# Shaping a minibinder against benzil reductase

A tryptophan stands out on this target, a benzil reductase ((S)-benzoin forming) from Betaproteobacteria. It lies in a loop just after a tyrosine, a proline and a glycine, a stretch rich in rings and backbone polar groups.

Target sequence: MSPSSPIRAIVTGHTRGLGASLAEQLLTRGVAVLGLSRSRHATLKERFPALLDEIELELSDPTRVAQWVATDALRSFVSGAQSVLLINNAGMVQPIGPIEGQNAADIATAVSLNVATPLMLASALAATSVDATDRRIMHISSGAARNAYPGWSIYCATKAALDHHARAVALDANRALRICSLAPGVIDTNMQAEIRSSGEEQFPMREKFEDLKRNGQLSTPEQCATQLLDYAFSDAFGQTPVADIREVAKQA

Starting binder, 89 residues: SDDDDYDADQELIEDFLQALAQQVKDSNADGDQIEAVITIIKAAFQAALSAADDDDDDDDDDGYDSGLDQIIDLLLDAMEMAQAVLNQY

This is the structural model for those sequences.
């Protein structure tokens, strides 16, 4: 990331959880943030009035997203910035369950929110920031993109689509553009490594899991956001188009 | 007997899901979010029990790290999905 000029970031789903932690940490670092969500964050605009812009946008409605992309709003927000970052964080996990019980309208909503909108925003960022010298796109993916589980067919498919989109975009040789579809993880990397290594020594997994509960080694949204942003701003970002934060955080 | 091995795997799964439920309780999740997380927990529990039942004890197996890794991956992904529900924009 260029250190000498304002960095501008777009975060979808910025009003709670991981998205709110991402937005807050970006703002705390002095990054100007455009938040795209159905609602506004309760306190961030009051706390960072000069840095935060919020647009209420139904991200599961691809017609509304396409209309918004066609305005000048994104171009105006990134105008003059040498460094831009898009974080496609908004998503949903429903529908969950056997395939014959999955409602078609719910499937359409999930595909629109988890796939169509991230792809439209990635295209729009690239088109409106051609003069920027450092352009980064992070899709918030999932381990479910790389592994399949019963009852999770829609979520698995939508996150796998983000992974494959990142692979294809990385081949395009876009000027100064890096992309990564990144699984965010929820467990501290040190504890996860201990859990996996104990299998070779036949160590009882109950004790390791009890240590996880007792020591509070589950990542909070704030800890996860820190790892994601440290990677997003690192020189290593985008060296692989599909990654897991637990793998790449060890290298940073 | 398979009861002893099954009980240890079942206790691991239950402890993991209890930690997940505690994260939900610590959040300010609304009723729809809570119901969605319960659905994820039920699905993860059934999948983990199926992975625990799928033992490969008829051949020379160097260990069972692949089966345990699958259970661990499932539980980690279930926690990730539950967190995504709580963060649903």
């Amino acid at each position: 990331m260029s250190p000498s000029s304002p960095i501008r970031a777009i975060v979808t789903g910025h009003t709670r959880g991981l998205g709110a932690s991402l937005a807050e940490q970006l703002l705390t670092r002095g990054v100007a943030v455009l938040g795209l969500s159905r609602s506004r964050h309760a306190t961030l605009k009051e706390r960072f009035p000069a840095l935060l812009d919020e647009i209420e946008l139904e991200l599961s409605d691809p017609t509304r997203v396409a209309q918004w992309v066609a305005t000048d709003a994104l171009r105006s927000f990134v105008s003059g910035a040498q460094s831009v970052l898009l974080i496609n964080n908004a998503g949903m996990v429903q529908p969950i369950g056997p395939i014959e019980g999955q409602n078609a309208a719910d499937i359409a909503t999930a595909v629109s929110l988890n796939v169509a909108t991230p792809l439209m925003l990635a295209s729009a960022l690239a088109a409106t920031s051609v003069d920027a010298t450092d352009r980064r796109i992070m899709h918030i993916s999932s381990g479910a993109a790389r592994n399949a589980y019963p009852g999770w067919s829609i979520y698995c498919a939508t996150k796998a689509a983000l992974d494959h989109h990142a692979r294809a975009v990385a081949l395009d040789a876009n000027r100064a553009l890096r992309i990564c579809s990144l699984a965010p993880g929820v467990i501290d990397t040190n504890m996860q490594a201990e859990i996996r290594s104990s299998g070779e020594e036949q160590f009882p997994m109950r004790e390791k899991f009890e240590d996880l509960k007792r020591n509070g080694q589950l990542s909070t949204p704030e800890q996860c956001a820190t790892q994601l942003l440290d990677y997003a701003f690192s020189d290593a970002f985008g060296q692989t188009p599909v990654a897991d934060i637990r793998e790449v955080a060890k290298q940073a | 007997s398979d009861d002893d091995d099954y009980d240890a795997d079942q206790e691991l799964i239950e402890d993991f899901l209890q930690a997940l439920a505690q994260q939900v309780k610590d959040s300010n999740a609304d009723g729809d979010q809570i119901e969605a997380v319960i659905t994820i927990i039920k699905a993860a529990f059934q999948a983990a029990l199926s992975a625990a039942d799928d033992d490969d004890d008829d051949d020379d197996d160097d260990g069972y790290d692949s089966g345990l890794d699958q259970i661990i991956d499932l539980l980690l992904d279930a926690m990730e999905m539950a967190q995504a529900v709580l963060n649903q924009y």

That tryptophan is the target's W152. Every structure and outcome below is computed, and none has been confirmed by experiment. Each round applies replacements to the parent sequence, meaning the best design so far, and is compared with it. The first parent is the starting binder, which the model cannot place reliably on the target.

## Round 1: E11R+D73P+A78R

E11R+D73P+A78R is predicted to be harmful. It reverses a charge in the binder's first helix and puts a proline and an arginine into the third. Proline lacks a backbone NH and can disrupt a helix, but with neither design reliably placed, no contact explains the result. The parent sequence stays.

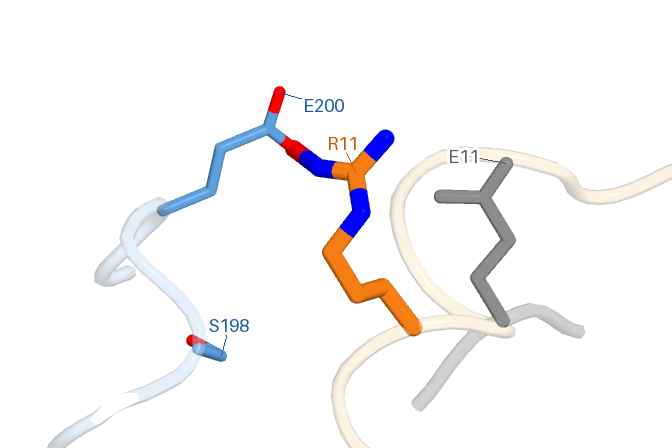
E11R near target S198 and E200, with the old binder laid onto the new pose, the old side chain gray, the new one orange and target residues blue. The close-ups each come from a single predicted structure, whose polar contacts are dashed; the description keeps to bonds found in a majority of the models.

## Round 2: F16L+E80Q

With F16L+E80Q, predicted binding is weaker. The binder gives up an aromatic ring in its first helix and a negative charge in its third. Its position remains uncertain, and this round cannot separate the two effects. Neither replacement is kept.

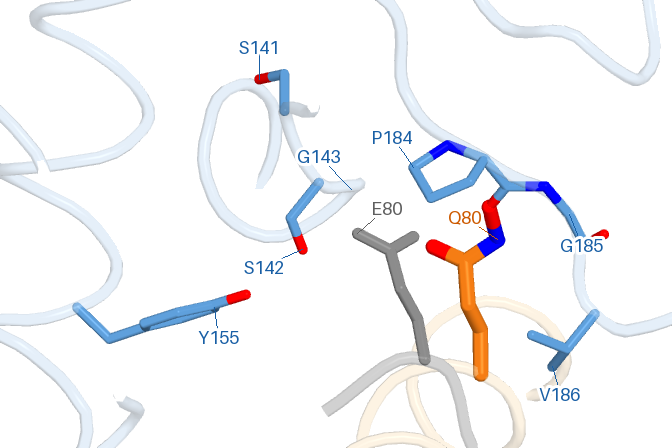
E80Q with target residues including S142, G143 and G185.

## Round 3: E80G

E80G is a predicted loss and is dropped. Glycine removes the whole acidic side chain and tends to loosen a helix. Either change could matter, and there are no trustworthy contacts to decide between them.

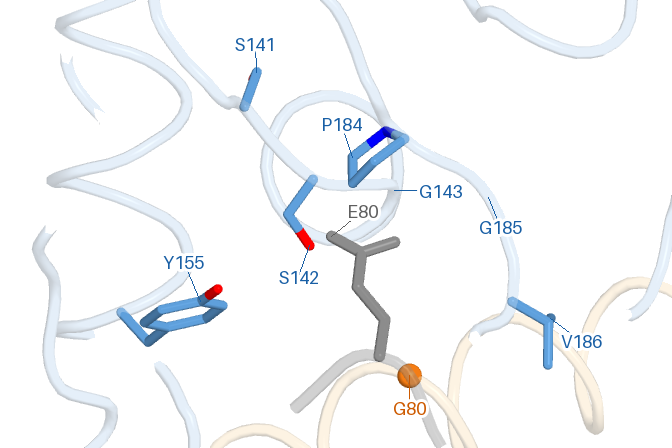
E80G with target residues including S142, Y155 and P184.

## Round 4: M81Q+Y89F

M81Q+Y89F makes the design less likely to bind, by the model. A hydrophobic side chain in the third helix turns polar, while the binder's terminal tyrosine loses its hydroxyl. The placement is too uncertain to show why this costs anything, and the parent is retained.

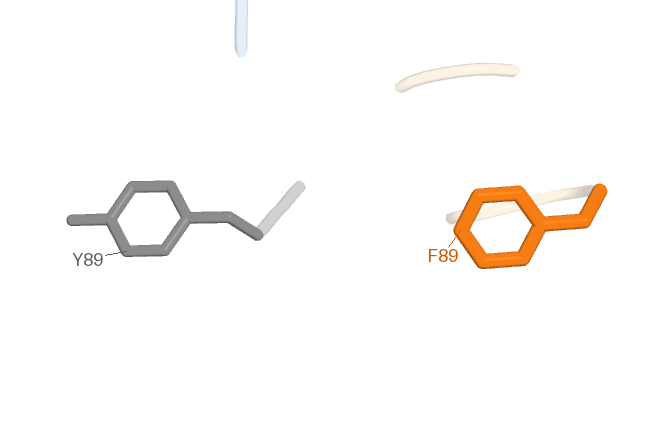
Y89F, with the old binder laid onto the new pose and no target residue close enough to draw.

## Round 5: E80Q

E80Q alone is predicted to be harmful and is set aside. Glutamine keeps glutamate's length and suits a helix, but has no charge. Since glycine also fares worse, the carboxylate itself may matter at binder position 80, although no dependable pose backs that inference here.

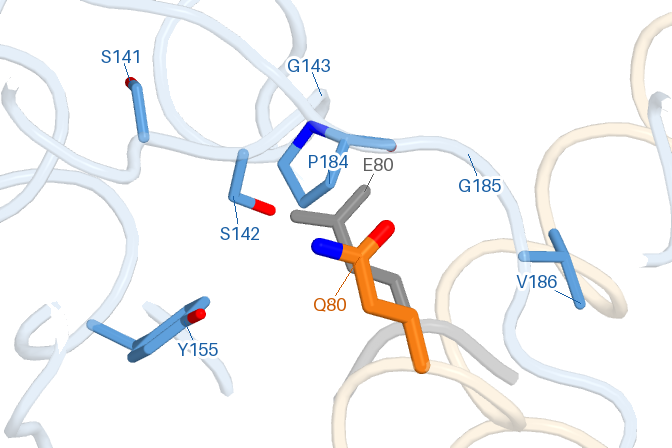
E80Q with target residues including S141, S142 and G143.

## Round 6: L74F+E80S+Q88M

A predicted loss follows L74F+E80S+Q88M, all in the binder's third helix. The design adds a ring, shortens and neutralizes position 80, and trades an amide for a hydrophobic chain. The result fits a preference for E80, but three simultaneous replacements and an unsettled pose leave the cause open. The starting binder remains the parent.

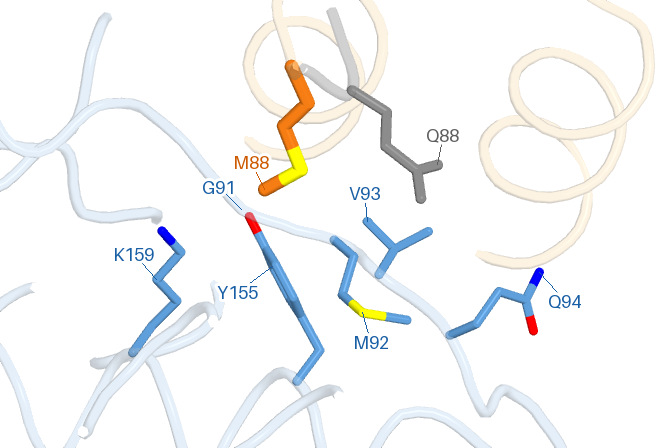
Q88M with target residues including V93, Q94 and Y155.

## Round 7: L12F+L86V+N87D

L12F+L86V+N87D is predicted to be helpful, and the binder now takes a defined position. F12, in its first helix, rests against the target's I195, M205, R206 and F209. This largely hydrophobic patch plausibly suits a broad aromatic ring.

Near the end of the third helix, V86 forms a hydrogen bond through its backbone to target R16, while D87 only grazes target R16, G17 and L18. F12 has the most obvious side-chain role, but no replacement is tested alone. All three enter the parent sequence.

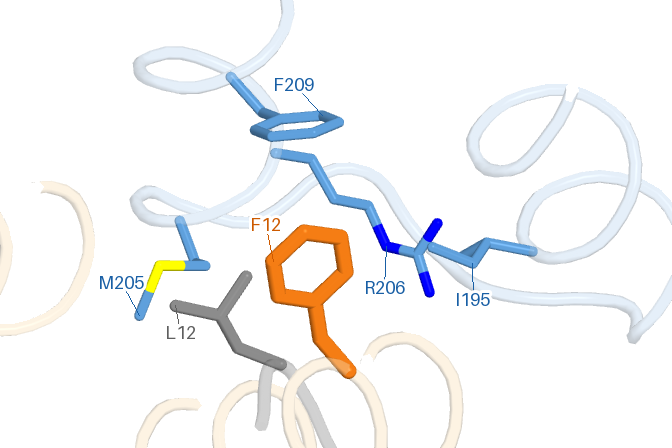
L12F with target I195, M205, R206 and F209.

## Round 8: A36T+A43Y

Predicted binding is stronger with A36T+A43Y, both in the binder's second helix. A36 lies against target I96, whereas T36 uses its polar side chain's neighbor, target Q94, for both packing and a hydrogen bond. A43 hardly reaches target P150, but Y43 spreads across target G97, P98, P150 and G151. Prolines and glycines offer compact surfaces on which a ring can lie.

Elsewhere, binder A47 meets target P150, and binder D77 and A78 settle against target W152. Binder D9 loses a hydrogen bond to the backbone of target M205, binder D65 its salt bridge to target K208, and binder M81 its contact with target A144. The better fit along the loops appears to outweigh these losses, and both replacements are carried forward.

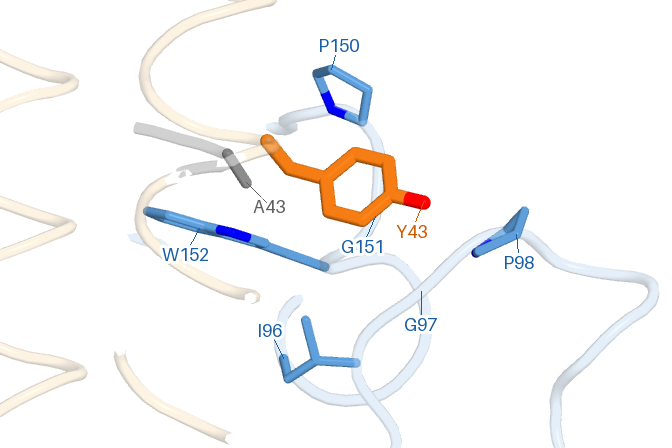
A43Y with target residues including G97, P98, P150 and G151.

## Round 9: Y64V+L76A+D87E

Y64V+L76A+D87E brings a predicted loss. Binder position 64, in a loop, has no lasting target contact with either side chain. E87 does what D87 does in the parent, touching target G17 and hydrogen bonding to the backbone of target L18.

The visible change is in the third helix, where L76 packs against target F209 but A76 only brushes target V186 and R246. Binder I13, F16 and L68 also lose contacts, though I72 gains one with target I195. Reduced hydrophobic packing is a plausible cause, without proving L76A responsible. The parent is unchanged.

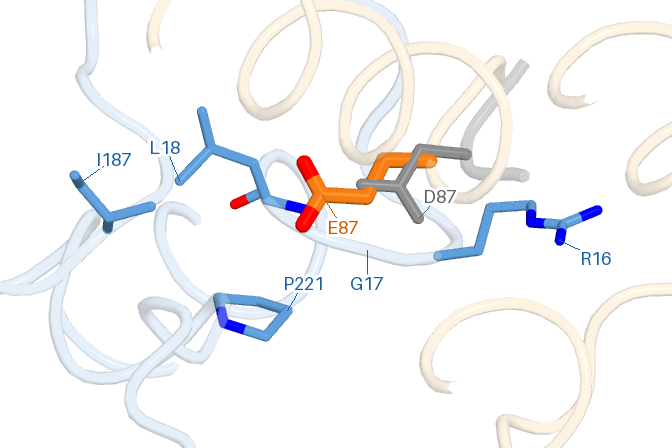
D87E with target residues including R16, G17 and L18.

## Round 10: T39I+V85L

T39I+V85L is predicted to be harmless, with no clear benefit. In the second helix, I39 leans on target I96 as T39 does. In the third, L85 takes over the contact of V85 with target V93. The hydrogen bond from binder T36 to target Q94 disappears, as does the contact of binder L68 with target P204. The larger hydrophobic side chains find no new partners, and neither is adopted.

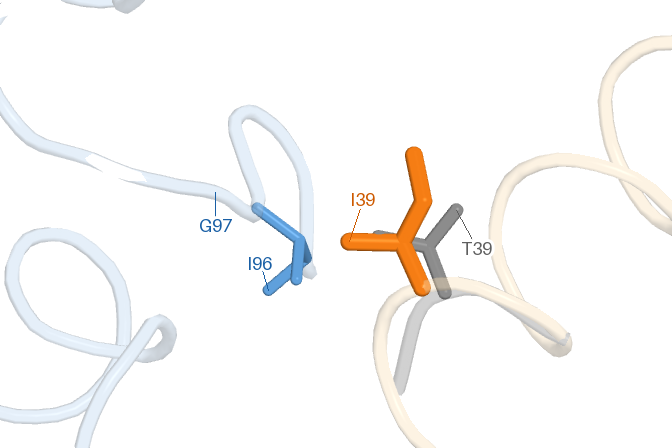
T39I with target I96 and G97.

## Round 11: I71A+L74F

Predicted binding is about the same with I71A+L74F, both in the third helix. Shortening I71 leaves only a glancing contact with target M205, while F74 sits against target Y149 just as L74 does. Binder D9 regains its hydrogen bond to the backbone of target M205, and binder Y43 reaches target I96. The effects may cancel, or each may be small. The parent sequence stays.

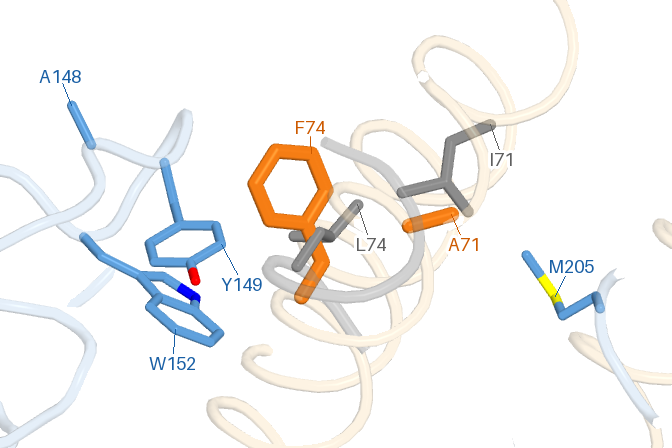
L74F and I71A with target A148, Y149, W152 and M205.

## Round 12: F12M+L68H

The model finds F12M+L68H harmless overall. M12 keeps the phenylalanine's contacts with target R206 and F209 but loses I195 and M205. H68, in the third helix, retains target M205 while giving up P204 and K208.

Other contacts shift too. Binder F16 leaves target M191 for L212 and K213, and binder Q23 hydrogen bonds to the backbone of target L218. Such rearrangement may compensate, suggesting that this patch tolerates more than one packing arrangement. Neither replacement is carried forward.

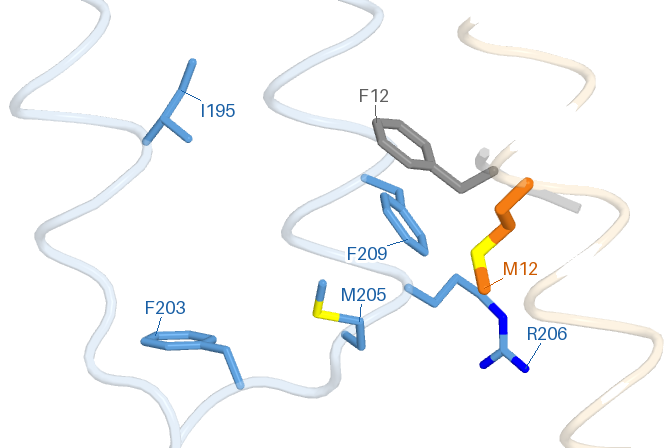
F12M with target residues including I195, M205, R206 and F209.

## Round 13: T39Q+M79Q

T39Q+M79Q makes the design more likely to bind, by the model. Like T39, Q39 packs against target I96, but it also hydrogen bonds to that residue's backbone and to target Q94. In the third helix, M79 touches target M191, whereas Q79 lies against target V186 and G216 and hydrogen bonds to the backbones of target G216 and Q217. Binder Y43 also gains target I96, and binder L68 loses target P204.

Glutamine combines reach with an amide that can donate and accept hydrogen bonds, which suits loop backbone. The isoleucine tried at position 39 has no such group. Both glutamines join the parent sequence, and their separate contributions are unknown.

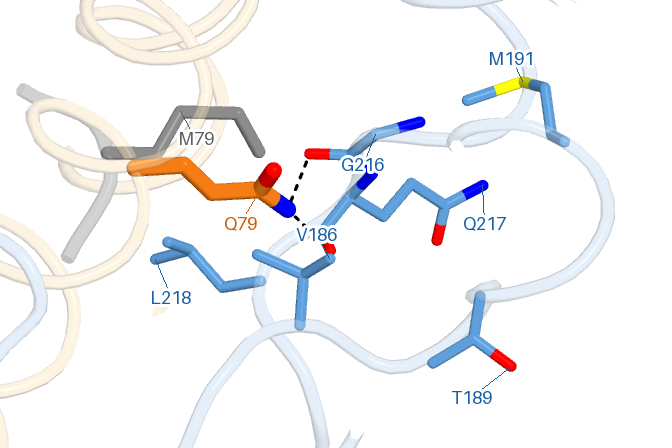
M79Q with target residues including V186, M191, G216 and Q217.

## Round 14: I13F

I13F is predicted to be harmful. In the parent, I13 of the first helix has no consistent target contact, while F13 reaches target F209. However, binder Q39 loses its hydrogen bond to target Q94, and binder L76 moves from target V186 to I187. New contacts from binder Q23 and D73 evidently do not compensate. The larger ring may shift the binder's seating, so an extra aromatic contact need not be an advantage. I13 stays.

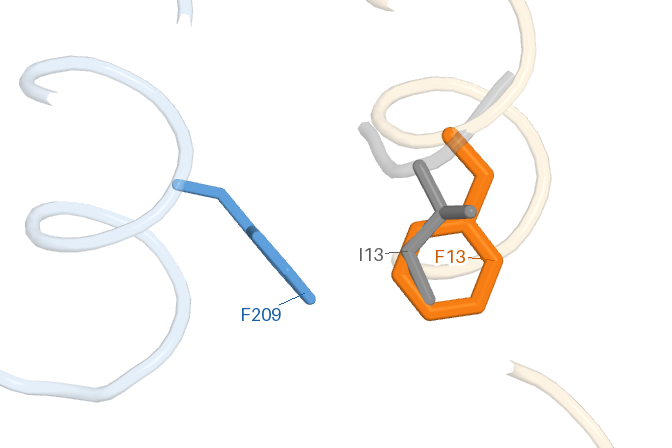
I13F with target F209.

## Round 15: L74A

L74A yields a predicted gain and is kept. Alanine in the third helix still touches target Y149, as leucine does. Binder A47 now meets Y149 as well, and the backbone of binder D73 hydrogen bonds to it. A smaller side chain may let the binder close around this tyrosine. That fits the absence of a gain in both designs carrying L74F, although each has other replacements.

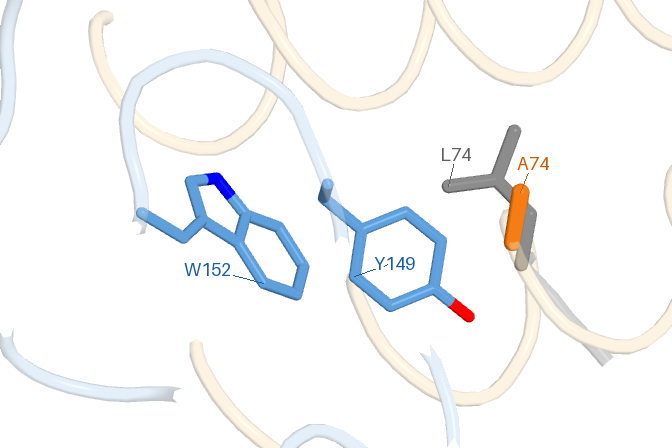
L74A with target Y149 and W152.

## The resulting design

The best design is that of round 15, carrying L12F+A36T+T39Q+A43Y+L74A+M79Q+L86V+N87D. Its predicted binding is far stronger than that of the starting binder, and its modelled interface is confident.

Final sequence: SDDDDYDADQEFIEDFLQALAQQVKDSNADGDQIETVIQIIKYAFQAALSAADDDDDDDDDDGYDSGLDQIIDALLDAQEMAQAVVDQY

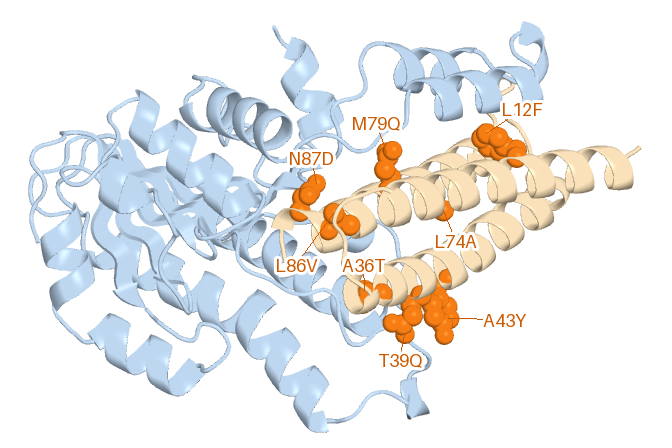
The whole final complex, with the target pale blue, the binder pale orange and side chains that differ from the start as orange spheres.

## What the predictions favor against this target

The predictions favor a third helix with acidic and small residues facing the region around target W152. Binder D77 packs against W152, hydrogen bonds to target N147 and Y149, and forms a salt bridge with target R246. Binder D73 pairs with target R196. Binder E80 hydrogen bonds to target S142 and the backbones of G143 and G185, which may explain why every design replacing it fares worse. Alanines at binder positions 74 and 78 fit against target Y149 and W152 respectively, and binder M81 covers target V93, W152 and Y155.

In the second helix, the favored combination is hydrogen-bonding side chains at positions 36 and 39 for target Q94 and the I96 backbone, hydrophobic I40 against target I96 and W152, and a tyrosine at 43 over target P150 and G151.

The first helix supplies hydrophobic side chains at 12, 16 and 20 for target F209, L212 and L218, with methionine apparently tolerated at 12. Binder Q23 and Q83 hydrogen bond to the backbones of target L218 and S219. Binder Q79 packs against target V186 and L218, though its earlier hydrogen bonds do not persist.

The predictions argue against removing the charge at binder position 80, placing phenylalanine at 13, or keeping leucine at 74 where alanine fits. Proline at 73, glutamine at 81 and alanine at 76 also warrant caution, but that evidence comes only from combined replacements.